Recognition of a YopX family protein by a minibinder

A site that mixes exposed nonpolar side chains with lysines and arginines asks a partner to cover oily surface without stranding charges away from water. The YopX family protein of Megamonas funiformis posed this problem across a set of strands and loops. All structures and outcomes here were computed, not measured, and may not reflect real binding.

Target sequence: MDKILFRAKEKKNNTWVYGSYIQKGDTHLILPKGQYRSKKIHLYTLGQYVTTDPYGHDVYEGDILNVDDEYLALVDFDNERRGFVLNSTTLNEPFEDSITEFYVGGNKYDNPELVEEIEKRE

Starting binder sequence: HEISITQTIELLPNGIVRLTFVLRSPNTTRTYTVYFSPEANDPAFRARIAAAIQANFEIEEANEEEEEEEEDDDDDDDELVLPPLDELEEEEQ

The 93-residue binder paired its third strand with target Y21 and Q23, and ran a long acidic loop past target Y36, R37 and S38. Each mutant was made from the incumbent, the best design so far, and compared with it.

1. E79S with L80H moved predicted binding downward. Binder E79 had formed a salt bridge with target R37, while L80 had rested against target I22 and L29 and hydrogen-bonded through its backbone to target S38. The mutant could not be placed reliably. Polar histidine may have suited that nonpolar patch poorly, but the swaps were not separated.

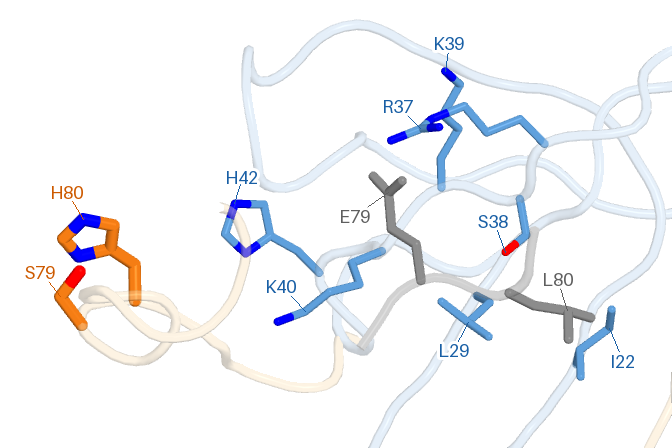
L80H and E79S laid onto the earlier pose near target I22, L29, R37 and S38, with old side chains gray, new ones orange and target residues blue. These views use one predicted model apiece and draw its polar contacts as dashes; the text goes by what most predictions agree on, which may be fewer bonds.

2. Modelled binding strength for R48M seemed lower than the incumbent's. Binder R48, in the first helix, had only grazed target Y36, yet the mutant had no dependable binding geometry. So light a contact explained little, although the lost charge may have mattered.

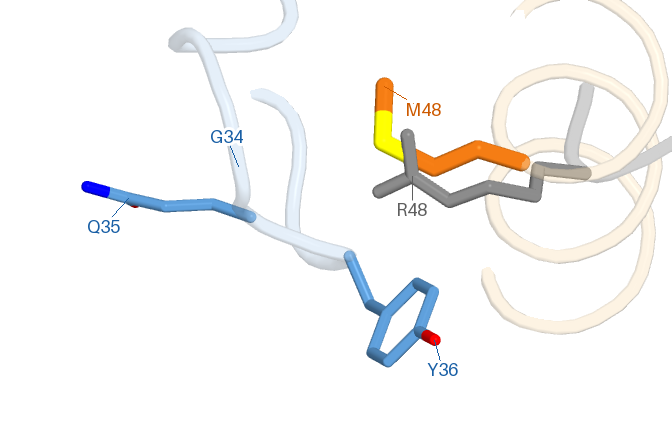
R48M beside target G34, Q35 and Y36.

3. The mutant with loop swaps E39R and L82D was predicted to associate less readily. Binder E39 had touched target M1, and L82 had lain against target L31 and Y36, sharing a backbone hydrogen bond with the latter. The new pose was uncertain. Burying a carboxylate against nonpolar groups is costly, though the charge reversal at binder position 39 could also have contributed.

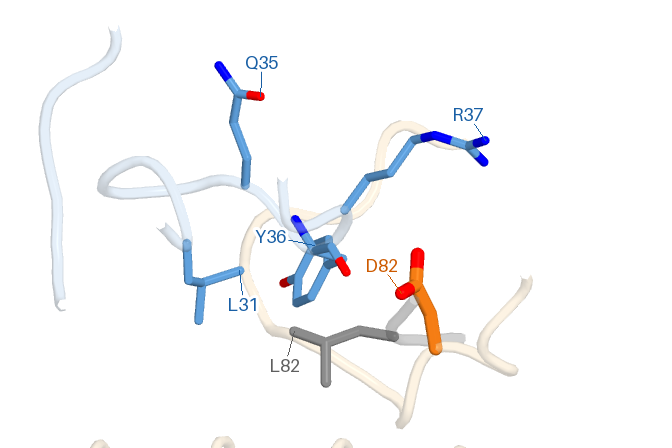
L82D laid onto the earlier pose near target L31, Y36 and R37.

4. E70L rendered the binder neither more nor less potent in the prediction. Neither side chain at this loop position kept a contact with the target, and the swap was dropped.

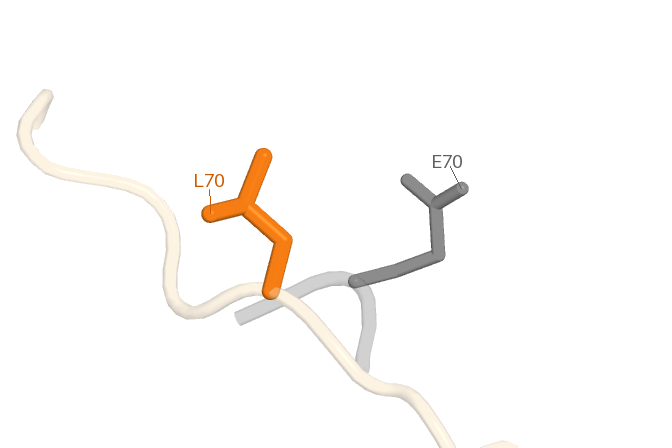
E70L, with the old binder laid onto the new pose and no target residue close enough to draw.

5. With D78W, computed target engagement was comparable to the incumbent's. Binder D78, in the acidic loop, had touched target K40 and made a backbone hydrogen bond to target K24. Tryptophan instead leaned on target K24, T27 and L29, while binder D76 lost its salt bridge to target K12. New packing perhaps offset the polar losses, and the incumbent stayed.

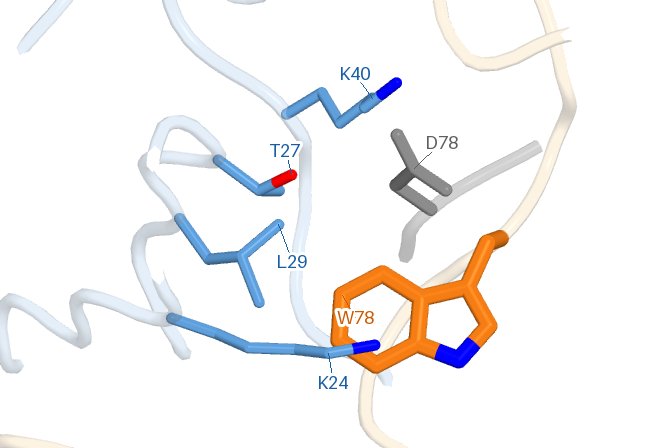
D78W among target K24, T27, L29 and K40.

6. R48M with N56F shifted expected binding downward. In the binder's first helix, R48 had brushed target Y36 and N56 had brushed target K24. No trustworthy pose emerged for the mutant. Since R48M alone had already been unfavorable, the phenylalanine could not be judged.

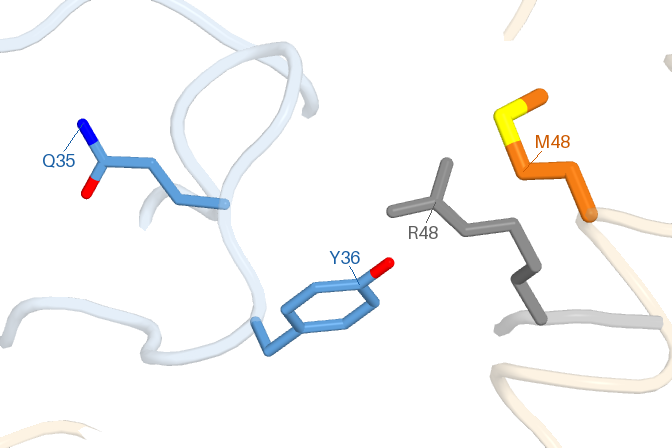
R48M laid onto the earlier pose beside target Q35 and Y36.

7. Predicted binding strength for R48K with L82F seemed level with the incumbent's. Lysine gave up the light contact with target Y36. Phenylalanine retained the backbone bond to that residue and settled against target I22 and L31. Binder T31 gained a backbone bond with target G25, while binder D78 lost its bond to target K24. Preserving charge at 48 and nonpolar character at 82 may have made the pair tolerable, but it was not kept.

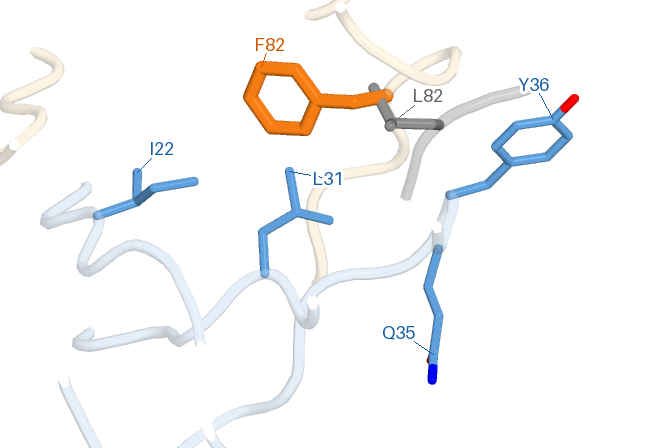
L82F among target I22, L31, Q35 and Y36.

8. The P13D mutant was expected to associate as readily as the incumbent. Neither residue at this position in the binder's first strand held a lasting target contact, and the starting design remained in place.

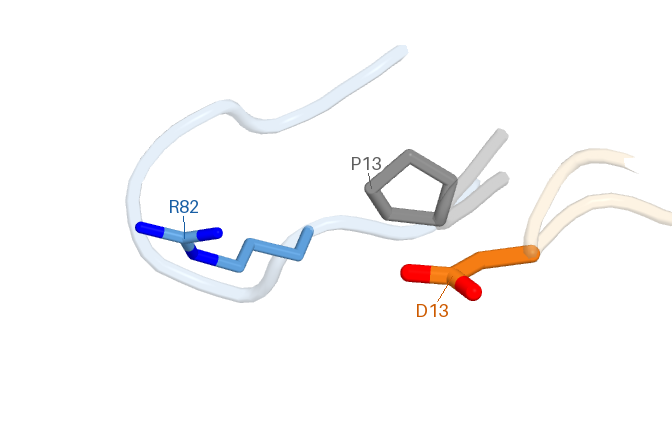
P13D near target R82.

9. I16V with E39A rendered the binder more potent in the model. In its second strand, I16 had contacted target F6 and Q48, whereas the smaller valine met target L5 and F6. Binder E39 had lain against target M1, whereas alanine only skimmed target D2. Binder D75 also gained a salt bridge with target K40, and binder E79 a contact with target S38. Neither swap could be credited alone, and both were carried forward.

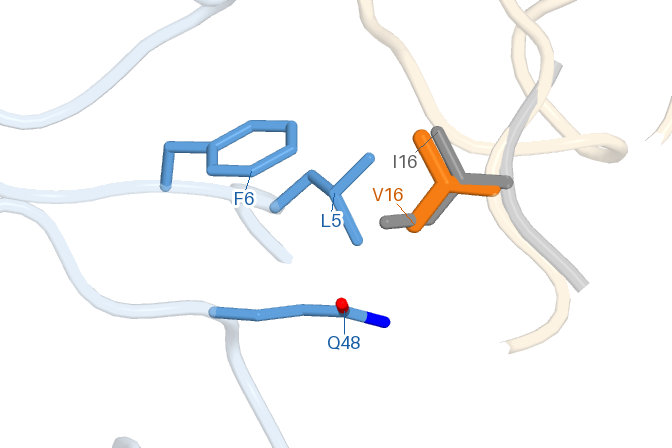
I16V beside target L5, F6 and Q48.

10. N14R improved predicted target engagement. This binder loop residue exchanged a hydrogen bond to target Q48 for packing against target F77 and F84. Arginine's long chain and flat, cationic tip suit aromatic rings, which plausibly outweighed the loss of the salt bridge between binder D76 and target K12. The mutant became the incumbent.

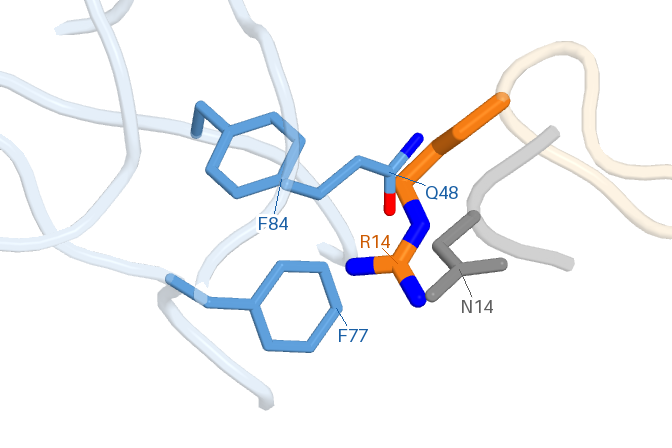
N14R with target Q48, F77 and F84.

11. D74N with E79Y sent predicted binding sharply downward. Binder D74 had made a backbone hydrogen bond to target K40, but asparagine held no stable contact. Binder E79 had only grazed target R37 and S38 in this incumbent, while tyrosine lay against R37 and hydrogen-bonded to it. Removing negative charge beside a basic surface may have cost more than the ring supplied, though neither swap was isolated.

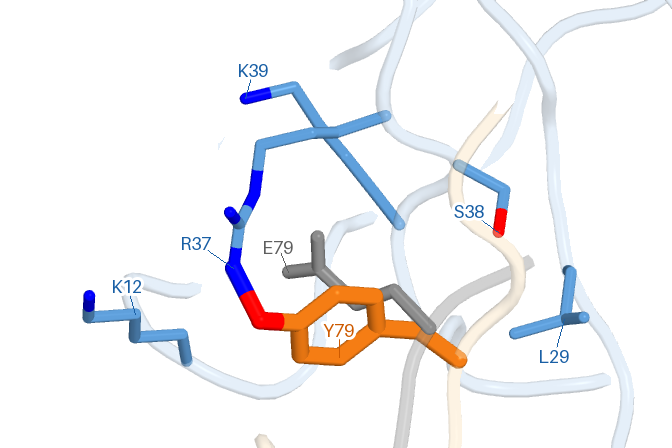
E79Y near target K12, L29, R37 and S38.

12. Computed binding strength for N56D seemed higher than the incumbent's. The binder's helical asparagine had rested against target K24, and aspartate, of nearly the same shape, kept that contact and added a salt bridge. Binder E60 also came to lie against this lysine, while binder D78 lost a salt bridge to it. Pairing the charge from a helix may have served better than doing so from a flexible loop. The swap was retained.

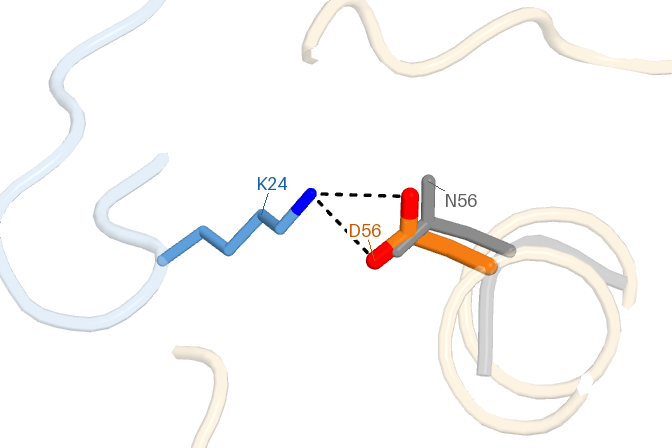
N56D beside target K24.

13. The mutant carrying D72E and D77E was modelled as associating about as readily as the incumbent. These loop swaps preserved charge, and neither position engaged the target consistently before or after. Both were set aside.

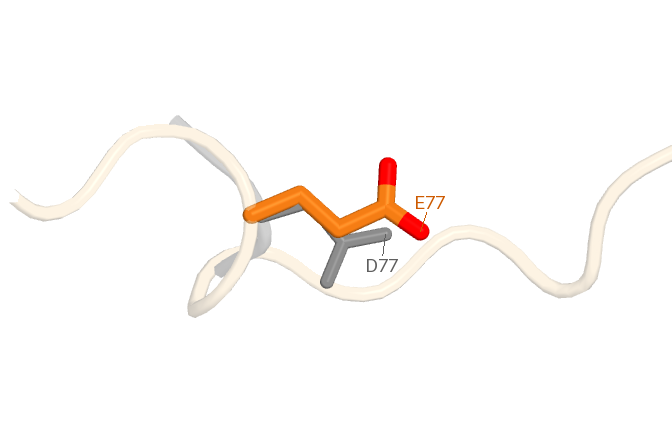
D77E, with no target residue close enough to draw.

14. A40D with I49L improved expected target engagement. Binder loop residue A40 had lacked a stable contact, and aspartate lightly approached target S20 and K33. In the first helix, leucine lost the faint contact of binder I49 with target L31, and elsewhere binder V16 ceased packing against target F6. Attraction to the lysine was conceivable, but the contacts did not clearly explain the gain. Both swaps entered the incumbent.

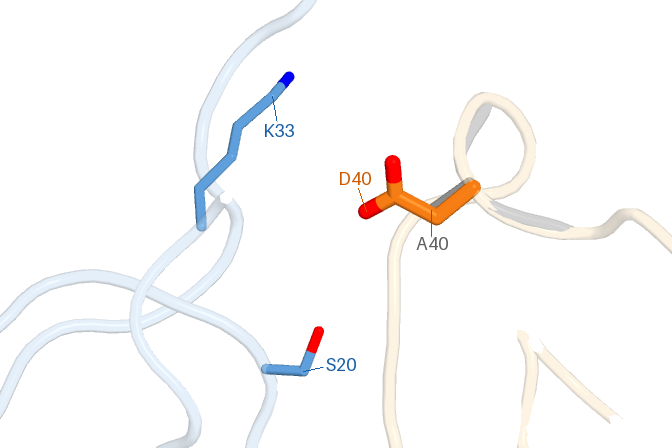
A40D near target S20 and K33.

15. D72E with E79A moved predicted binding in neither direction. Binder position 72 stayed free of lasting contacts. Binder E79 had formed a salt bridge with target R37 in this incumbent, whereas alanine merely brushed target L29, R37 and S38. The bridge thus appeared dispensable, though the incumbent stood.

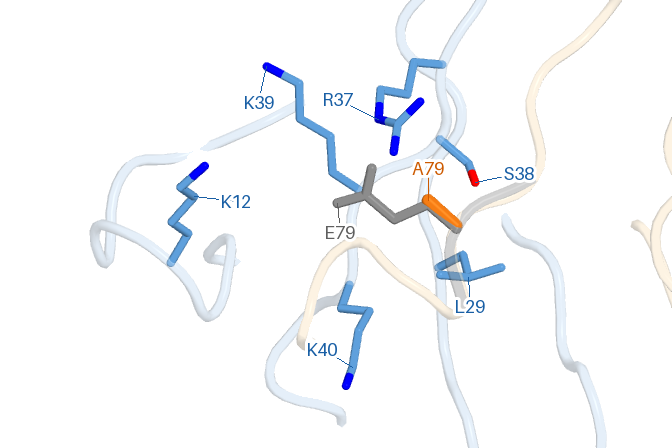
E79A near target L29, R37, S38 and K40.

16. Modelled binding strength for E79A with E90K seemed level with the incumbent's. Alanine again gave up the bridge to target R37, only skimming target L29 and S38. Position 90, in the binder's second helix, held no persistent contact with either charge. Neither swap was kept.

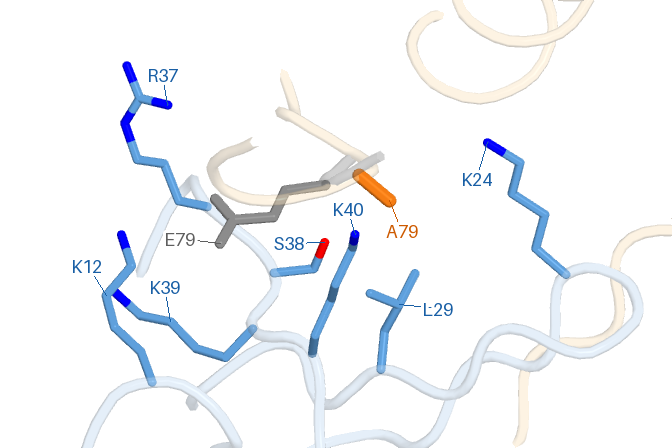
E79A near target K24, L29, R37 and S38.

17. The mutant with F36Y and D77E was predicted to associate as readily as the incumbent. In the binder's third strand, either ring only grazed target L5, F6 and S20, so the hydroxyl apparently added little. Binder position 77 went from no stable contact to a faint one with target K40. The incumbent was unchanged.

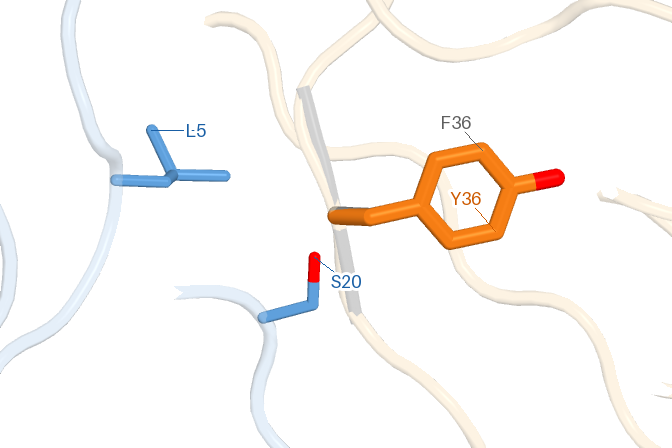
F36Y beside target L5 and S20.

The best design overall carried N14R, I16V, E39A, A40D, I49L and N56D. Its predicted binding was far better than that of the start, and its interface was modelled with confidence.

Final binder sequence: HEISITQTIELLPRGVVRLTFVLRSPNTTRTYTVYFSPADNDPAFRARLAAAIQADFEIEEANEEEEEEEEDDDDDDDELVLPPLDELEEEEQ

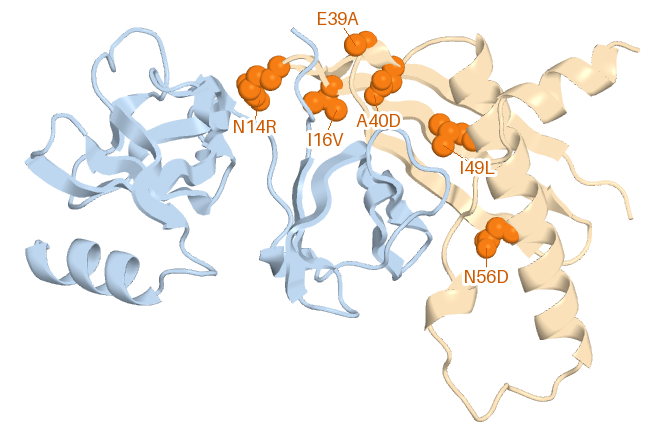
The final complex, with the target pale blue, the binder pale orange and side chains that differ from the start as orange spheres.

The predictions favored a binder built on backbone pairing and nonpolar packing. Binder T33 and Y35 paired with target Q23 and Y21, while binder Y32, V34 and Y35 covered target K24, I22 and F6, respectively, although these positions were never varied. Nonpolar side chains suited binder position 80, against target I22 and L29, and position 82, against target L31 and Y36.

Around that core, the predictions favored arginine at binder position 14, which finally lay against target F77 and F84 and hydrogen-bonded to the backbone of target R82, and aspartate at 56, which joined binder E60 in pairing with target K24. Binder V16 with A39, and D40 with L49, were supported only as pairs. The changes to avoid were methionine in place of the positive residue at binder position 48 and, on the evidence of combined swaps, polar or charged residues at 80 and 82 and the pairing of D74N with E79Y.